# Substitutions in a nanobody directed against a plasmid stabilization system protein

A tryptophan on a strand near the N terminus was the most distinctive residue of the site examined on this target, a plasmid stabilization system protein from a termite gut metagenome. The site also took in helical surface and adjoining loops.

Target sequence: MVVEWSDVAKDDLKQITRYLENNWSAKVVNKFARNMDKEVDRITLFPCAFPVVHRKKDVRSCDVRRCVVSKINSIYYSVKENTILILAIIDNRQSSSPYT

Starting nanobody (VHH) sequence: EVQLLESGGGEVQPGGSLRLSCAASGFTVGTSLSSWYRQAPGKQREWVSVISSSGRTNYAESVKGRFTISRDNAKNTLYLQMSSLRAEDTAVYYCAKAGSVLTGDYGIYWGQGTLVTVKP

Predicted complex (target, then binder):
Amino acid sequence: MVVEWSDVAKDDLKQITRYLENNWSAKVVNKFARNMDKEVDRITLFPCAFPVVHRKKDVRSCDVRRCVVSKINSIYYSVKENTILILAIIDNRQSSSPYT
Amino acid sequence: EVQLLESGGGEVQPGGSLRLSCAASGFTVGTSLSSWYRQAPGKQREWVSVISSSGRTNYAESVKGRFTISRDNAKNTLYLQMSSLRAEDTAVYYCAKAGSVLTGDYGIYWGQGTLVTVKP
């Protein structure tokens, strides 16, 4: 499976890493990045193992799945043929997301 | 600089075996997710197998039980052991390395490919 990162997800990562570096440390940023890489590896190994949180509504959309990372953040992604598209990285303590 | 070089391709009879190698440089194979892909003439590139940094593996259904992915961290090399080869396994085989959040490089790195031909 090929992993692609949406612009939204890349911007989410930039915002999270800037926050962690400014308010914590480089150690915390590195741990976050390693946890993200670990879960992206799991998504790549088992693309359909994580719950669908948004069903596709027509043939032009895809199911959105959620992978929880260290109880703090979630990876929202979709699977199309041989491609995994990372759609967003969202803090689990937010009251809503565009996919719930 | 990330580089991947496949080798070990060739011609083989149906039912035969081959071992493909992928020599890596610019990164350590055991620290990232690594994959094999293949592309038959006139077809799209398809995934074959994956090995994670923790050593967990998965395979495309069409090759499960016949192909084995492995790595040698000391040689920085990824392998694909192919057995019970069939005509439909004829393709150019590529190794690939995914990017990572830790490095901030989200691209995919591909080798040049090695041709496997299974004579009917």
């Amino acid at each position: 499976m090929v992993v692609e990162w949406s612009d939204v997800a890349k911007d989410d990562l930039k915002q999270i890493t800037r926050y962690l570096e400014n308010n914590w440390s480089a150690k915390v940023v590195n741990k976050f990045a390693r946890n993200m890489d670990k879960e992206v590896d799991r998504i790549t190994l088992f693309p359909c193992a994580f719950p669908v949180v948004h069903r596709k509504k027509d043939v032009r959309s895809c199911d959105v799945r959620r992978c929880v990372v260290s109880k703090i953040n979630s990876i929202y992604y979709s699977v199309k043929e041989n491609t995994i598209l990372i759609l967003a990285i969202i803090d689990n303590r937010q009251s809503s997301s565009p996919y719930t | 600089e990330v580089q991947l070089l496949e080798s070990g391709g060739g011609e083989v009879q149906p039912g035969g075996s081959l071992r493909l190698s992928c020599a890596a440089s610019g990164f350590t194979v055991g620290t990232s997710l690594s994959s094999w892909y293949r592309q038959a003439p006139g077809k799209q590139r398809e995934w074959v197998s994956v090995i994670s940094s923790s050593g967990r593996t998965n395979y495309a259904e069409s090759v499960k039980g016949r192909f084995t992915i492995s790595r040698d961290n000391a040689k920085n090399t990824l392998y694909l052991q192919m057995s019970s080869l069939r005509a439909e396994d004829t393709a150019v085989y590529y190794c690939a390395k995914a990017g990572s959040v830790l490095t901030g490089d989200y691209g995919i790195y591909w080798g040049q490919g090695t041709l496997v031909t299974v004579k009917p």

All structures and binding effects described here came from computation, not measurement. Each mutant carried one substitution and was compared with the template, meaning the best design up to that point. Residues were numbered sequentially along each chain rather than by an antibody convention.

## Serine 53 to phenylalanine

Binder Ser53 lay in CDR2. Its contacts were unknown, because the starting design could not be placed reliably on the target. Given phenylalanine here, the mutant was expected to fall short of the template in binding. Its placement was also uncertain, so no contact explained the loss.

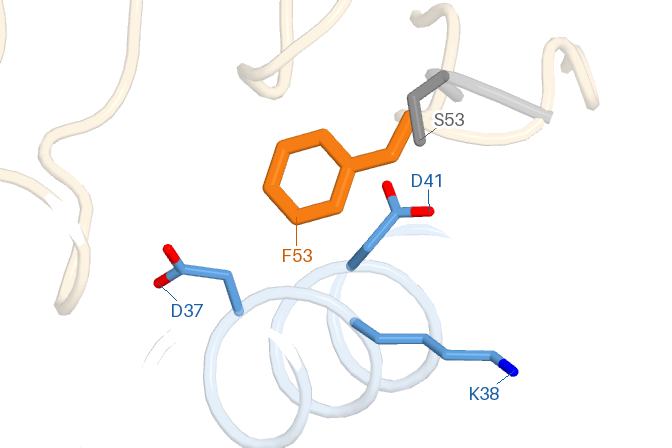
Serine 53 (gray) to phenylalanine (orange), with target Asp37, Lys38 and Asp41 in blue. These views use one predicted model apiece and draw its polar contacts as dashes; the text goes by what most predictions agree on, which may be fewer bonds.

## Tyrosine 106 to threonine

Binder Tyr106, in CDR3, likewise had no assignable partners. With threonine in its place, the nanobody ended up with weaker predicted binding. The substitution removed much nonpolar surface, but without a dependable model its effect could not be traced.

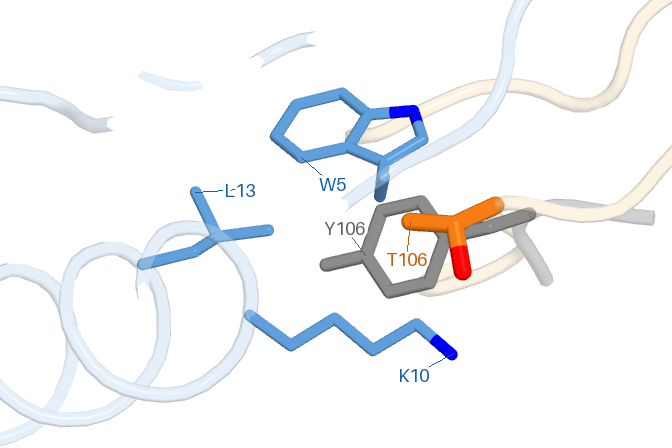
Tyrosine 106 to threonine, with target Trp5, Lys10 and Leu13.

## Serine 53 to asparagine

Binder Ser53, its contacts still undefined, was next exchanged for a larger polar residue. Once asparagine was introduced, the nanobody was predicted to grip more loosely than the template. The binding mode remained unresolved, although both results at this position suggested a preference for a small side chain.

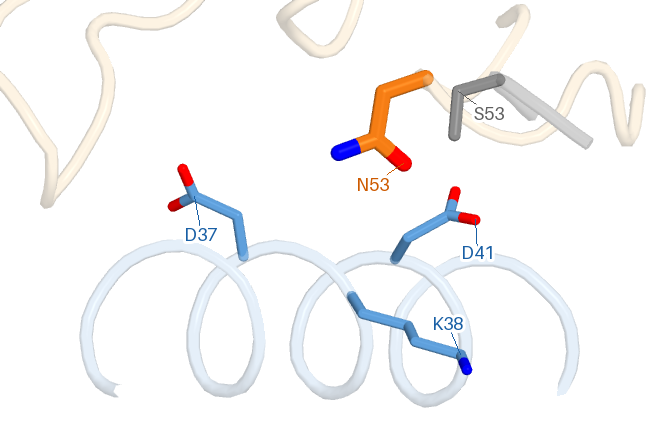
Serine 53 to asparagine, with target Asp37, Lys38 and Asp41.

## Arginine 56 to asparagine

Binder Arg56, in CDR2, had no established contacts at this stage. Given the shorter, neutral asparagine, the mutant was expected to bind less well than the template. No trustworthy complex emerged to show why.

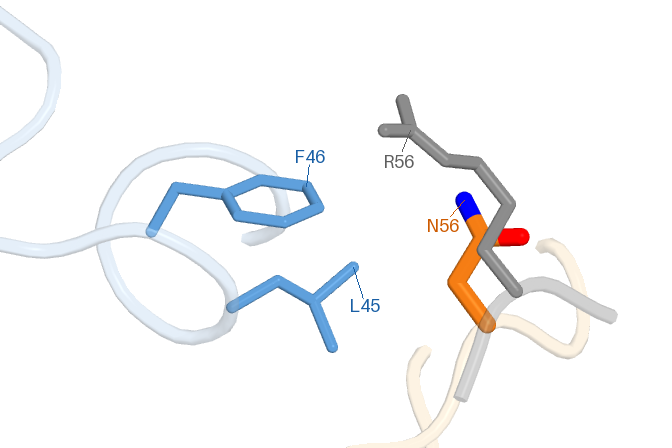
Arginine 56 to asparagine, with target Leu45 and Phe46.

## Isoleucine 108 to threonine

Binder Ile108 sat late in CDR3, with its partners undetermined. With threonine there, the nanobody ended up binding better in the prediction and became the template. The complex could now be modelled, with Thr108 resting against target Val2. Threonine keeps the branched shape of isoleucine but is smaller and more polar, which may have suited a partly exposed position beside the target strand.

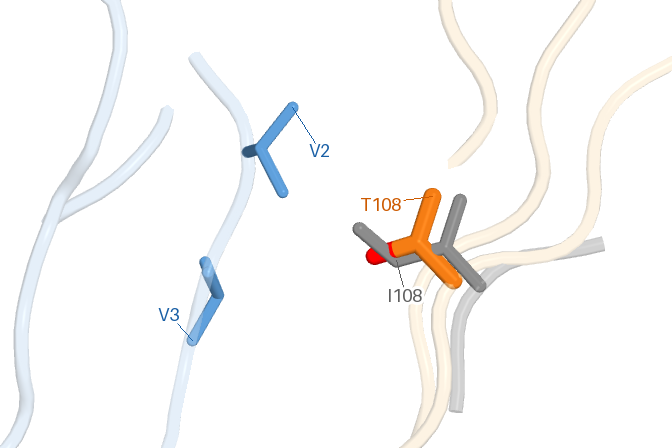
Isoleucine 108 to threonine, with target Val2 and Val3.

## Leucine 102 to isoleucine

Binder Leu102, in CDR3, lay against Asn30, Ala33 and Arg34 of a target helix, and its backbone hydrogen-bonded to target Asp37. Once it became isoleucine, the predicted grip was about as tight as the template's, and leucine was retained. Ile102 lost the Arg34 contact but kept the others. The backbone bond probably depended little on where the side chain branched.

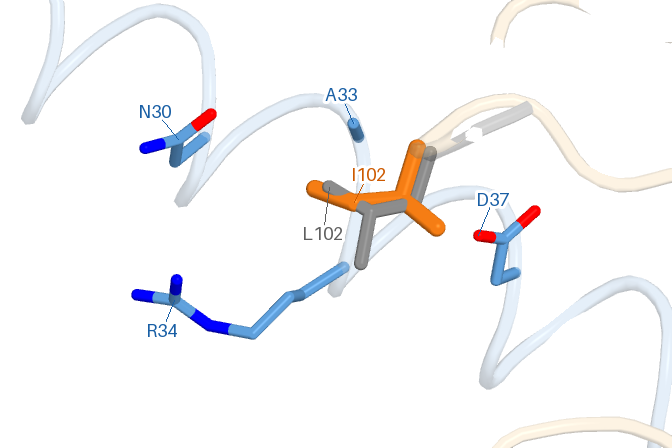
Leucine 102 to isoleucine, with target Asn30, Ala33, Arg34 and Asp37.

## Tyrosine 106 to leucine

In the template, binder Tyr106 touched target Trp5, Lys10 and Leu13. Given leucine, the mutant was expected to surpass the template in binding, and it was carried forward.

Leu106 kept Trp5 and Leu13 but no longer touched Lys10. Elsewhere, binder Ser100 gained a hydrogen bond to target Asp37, while binder Ser52 and Val101 stopped packing against target Asp41 and Asp37, respectively. A compact aliphatic group may have fitted the hydrophobic patch better than the phenol ring, allowing CDR3 to settle differently.

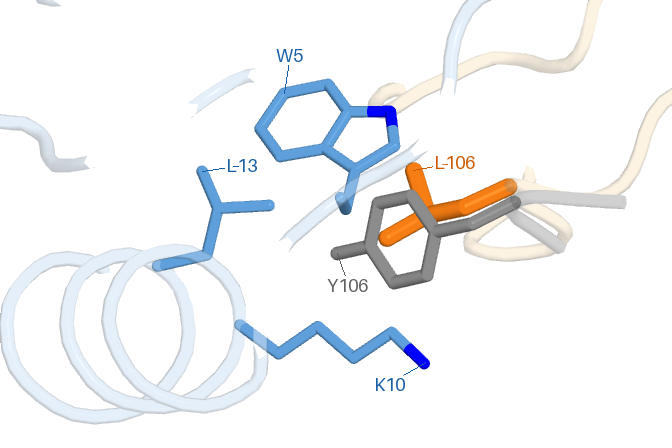
Tyrosine 106 to leucine, with target Trp5, Lys10 and Leu13.

## Alanine 98 to tyrosine

Binder Ala98, near the base of CDR3, made no persistent target contact. As for the tyrosine mutant, its computed binding ended up about the same, and alanine stayed.

Tyr98 touched target Met1, Val2, Val3 and Thr44 and hydrogen-bonded to the Met1 backbone. Target Asp41 gained packing from binder Ser52 and a bond from the Ser53 backbone. However, binder Arg56 left target Phe46, and binder Ser100 lost its bond to target Asp37. The gains and losses plausibly cancelled.

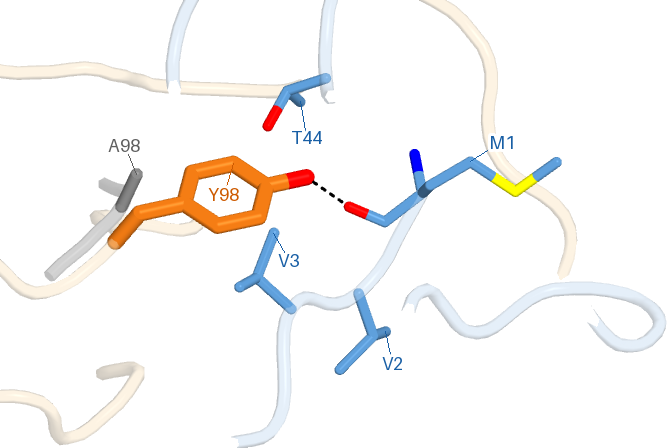
Alanine 98 to tyrosine, with target Met1, Val2, Val3 and Thr44.

## Leucine 106 to aspartate

Binder Leu106 covered target Trp5 and Leu13. Once aspartate replaced it, the nanobody was predicted to grip far more loosely than the template. It could no longer be positioned with confidence. A carboxylate is costly to strip of water, and this nonpolar patch probably offered little in return, despite target Lys10 nearby.

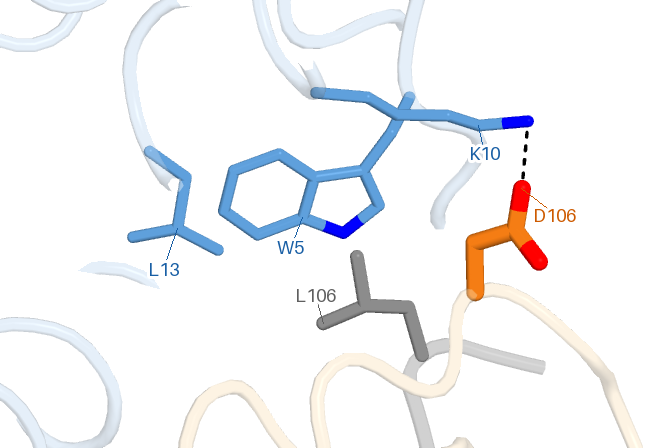
Leucine 106 to aspartate, with target Trp5, Lys10 and Leu13.

## Serine 100 to asparagine

Binder Ser100, in CDR3, hydrogen-bonded to target Asp37. Given asparagine, the mutant was expected to fall short of the template. Asn100 preserved the bond, and binder Val101 regained packing against Asp37, so the contacts did not account for the decline.

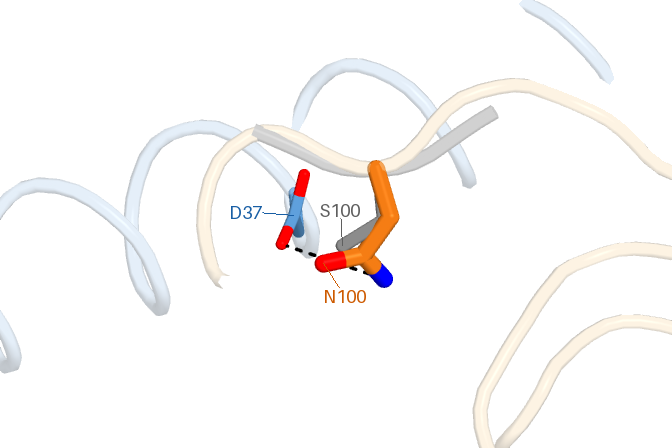
Serine 100 to asparagine, with target Asp37.

## Asparagine 58 to methionine

Binder Asn58, in CDR2, formed a hydrogen bond with the backbone of target Leu45. With methionine there, predicted binding ended up worse. Met58 lay against target Leu45 and Phe46, but the bond was gone, and binder Ser52 and Arg56 lost contact with Leu45. The new packing apparently did not replace a directional bond that helped position CDR2.

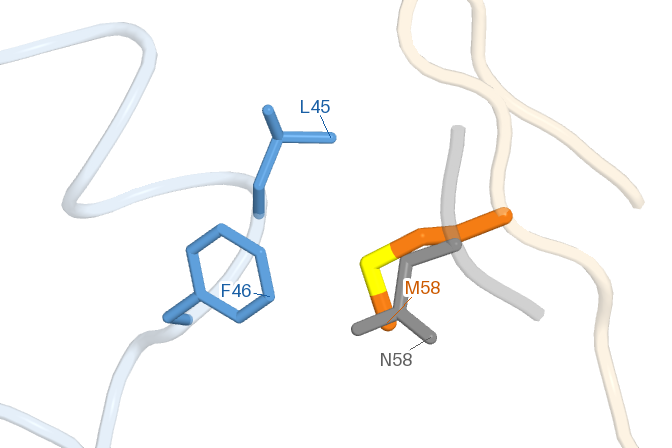
Asparagine 58 to methionine, with target Leu45 and Phe46.

## Serine 100 to tyrosine

Binder Ser100, the partner of target Asp37, was also changed to tyrosine. Once this substitution was made, the modelled grip was looser than the template's. Tyr100 packed against target Asp37 and Asp41 and moved its hydrogen bond to Asp41, while binder Trp47 gained contact with target Met1. Covering acidic groups with a ring may have cost more than it returned. Together with the asparagine result, this suggested that small size mattered here.

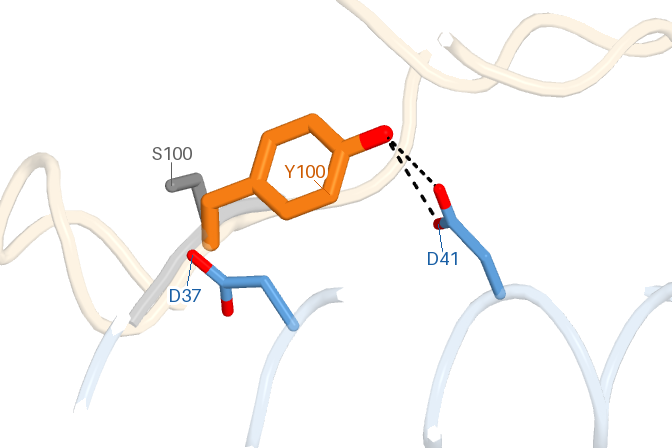
Serine 100 to tyrosine, with target Asp37 and Asp41.

## Arginine 56 to isoleucine

In the template, binder Arg56 rested on target Leu45 and Phe46. Given isoleucine, the mutant was expected to outperform the template in binding, and it took over that role.

Ile56 kept both partners. Binder framework residue Trp47 gained packing against target Met1 and a backbone hydrogen bond to target Asn82. Arginine had probably served mainly as nonpolar surface, which isoleucine could supply with less flexibility and no charge. Asparagine, tried earlier, would have offered little of that surface.

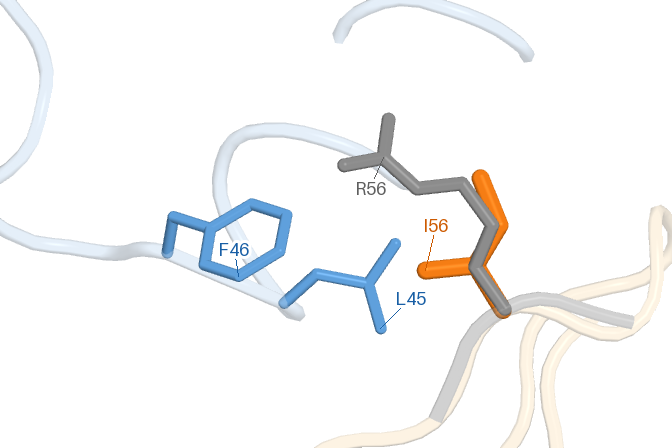
Arginine 56 to isoleucine, with target Leu45 and Phe46.

## Alanine 98 to tyrosine alongside Ile56

Binder Ala98 still lacked a steady partner in the new template. As for tyrosine in this background, the nanobody ended up with poorer predicted binding. Tyr98 again bonded to the backbone of target Met1 and touched target Val3 and Thr44, but binder Trp47 lost its bond to target Asn82. The earlier template had no such bond to lose, which may explain why the same substitution had been neutral there.

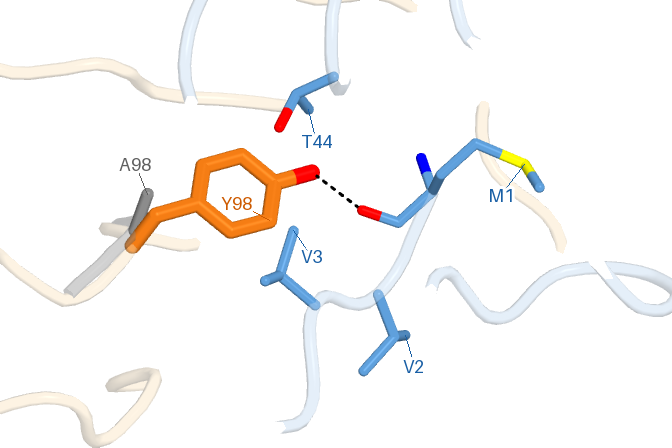
Alanine 98 to tyrosine, with target Met1, Val2, Val3 and Thr44.

## Leucine 106 to valine

Binder Leu106 spanned target Trp5 and Leu13. Once it was shortened to valine, the nanobody was predicted to hold the target far more loosely than the template did. Val106 reached only Trp5. Length therefore seemed to matter as well as hydrophobicity, in keeping with the earlier result for the similarly shaped threonine.

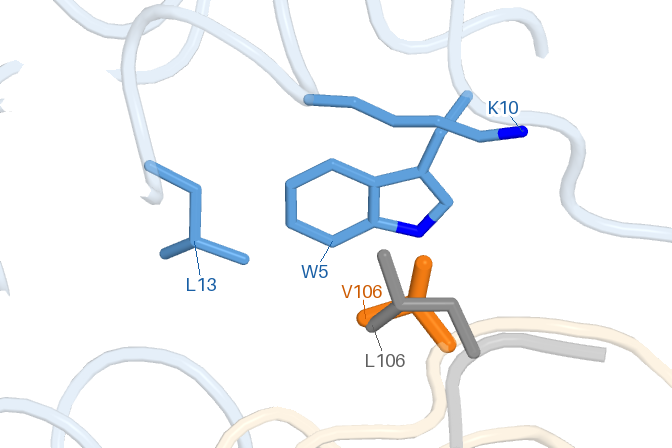
Leucine 106 to valine, with target Trp5, Lys10 and Leu13.

## Valine 50 to tryptophan

Binder Val50, in CDR2, sat against target Leu45. Given tryptophan, the mutant was expected to fall far short of the template in binding. No reliable arrangement of the complex remained, probably because the indole was too large for the space valine had filled.

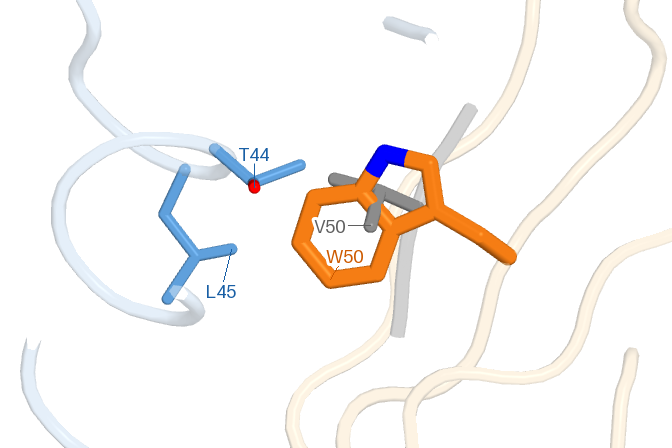
Valine 50 to tryptophan, with target Thr44 and Leu45.

## Isoleucine 56 to tyrosine

Binder Ile56 contacted target Leu45 and Phe46. With tyrosine instead, computed binding ended up weaker. Tyr56 retained Leu45 but lost Phe46, suggesting that a long, flat ring matched this surface less well than a branched aliphatic group.

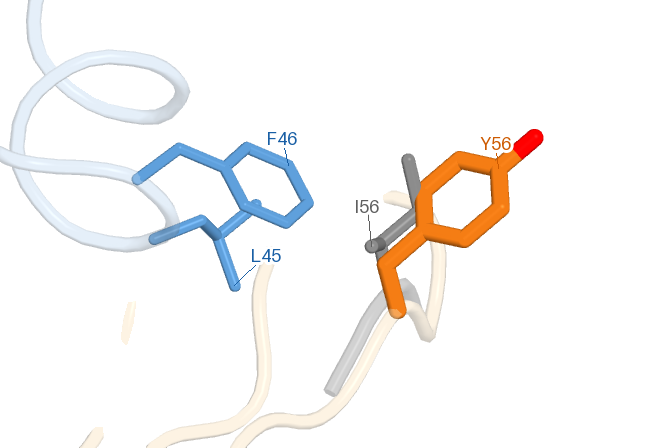
Isoleucine 56 to tyrosine, with target Leu45 and Phe46.

## Valine 50 to leucine

Binder Val50, in contact with target Leu45, was lengthened by one carbon to leucine. Once this was done, the expected grip was looser than the template's. Leu50 still touched Leu45, but binder Tyr37 and Trp47 stopped packing against target Met1, and binder Arg45 lost its backbone bond to target Asn82. Even modest extra bulk may have pushed the framework away from the target.

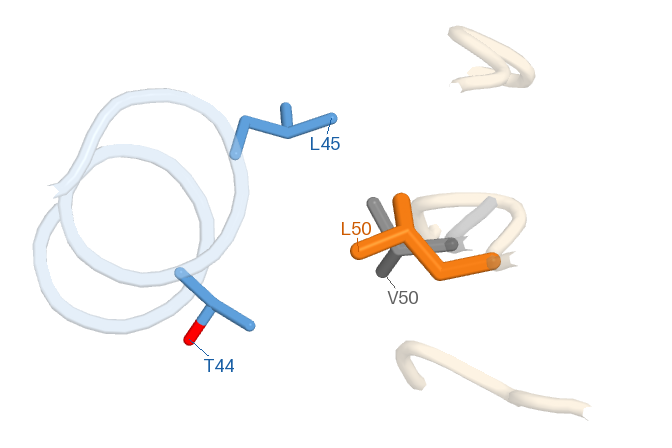
Valine 50 to leucine, with target Thr44 and Leu45.

## Asparagine 58 to serine

Binder Asn58 was hydrogen-bonded to the backbone of target Leu45. Given serine, the mutant was expected to bind less well than the template. Ser58 only grazed Leu45. Binder Tyr37 and Trp47 lost their packing against target Met1, and Trp47 also lost its bond to target Asn82. Although polar, serine was probably too short to reach the backbone.

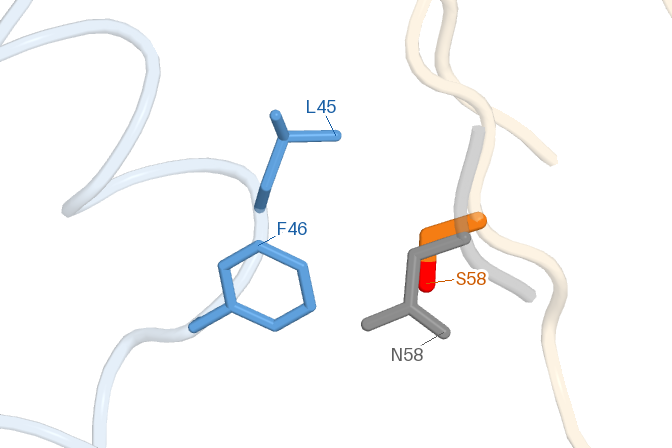
Asparagine 58 to serine, with target Leu45 and Phe46.

## The design combining Ile56, Leu106 and Thr108

The best design carried arginine 56 to isoleucine, tyrosine 106 to leucine and isoleucine 108 to threonine. It was predicted to bind far better than the starting nanobody, and its interface was modelled with moderate confidence.

Final sequence: EVQLLESGGGEVQPGGSLRLSCAASGFTVGTSLSSWYRQAPGKQREWVSVISSSGITNYAESVKGRFTISRDNAKNTLYLQMSSLRAEDTAVYYCAKAGSVLTGDLGTYWGQGTLVTVKP

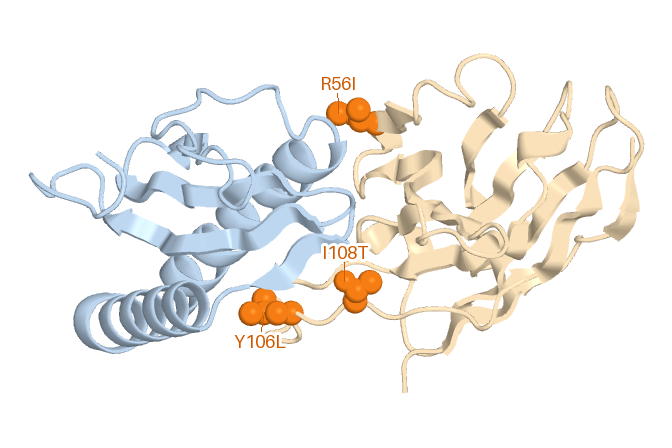
The whole final complex, with the target pale blue, the binder pale orange and the side chains that differ from the start as orange spheres.

## What the predictions favored

The predictions favored well-fitted aliphatic side chains on two hydrophobic patches of the target. Binder Leu106 bridged target Trp5 and Leu13, supported by binder Val101, which was not varied. Binder Ile56 covered target Leu45 and Phe46, with binder Val50 also against Leu45. At binder position 102, leucine and isoleucine served about equally.

Small polar residues were preferred opposite the acidic face of the target helix, where binder Ser100 and Ser53 hydrogen-bonded to target Asp37 and Asp41, respectively, in the final model. Binder Asn58 appeared to have the reach and polarity needed for the backbone of target Leu45. Threonine was favored over isoleucine at binder position 108, beside target Val2. The nanobody framework also took part, with Tyr37, Trp47 and Trp110 meeting the target's N terminus, and the backbones of Arg45 and Trp47 bonding to target Asn82.

On the binder, the predictions most strongly disfavored aspartate or the shorter valine at position 106 and tryptophan at position 50. They also argued against larger residues at 50, 53 and 100, polar or aromatic residues at 56, and replacements that removed the hydrogen bond at 58. Tyrosine at 98 or 100 added contacts without improving predicted binding, so bulk that displaced existing hydrogen bonds was best avoided.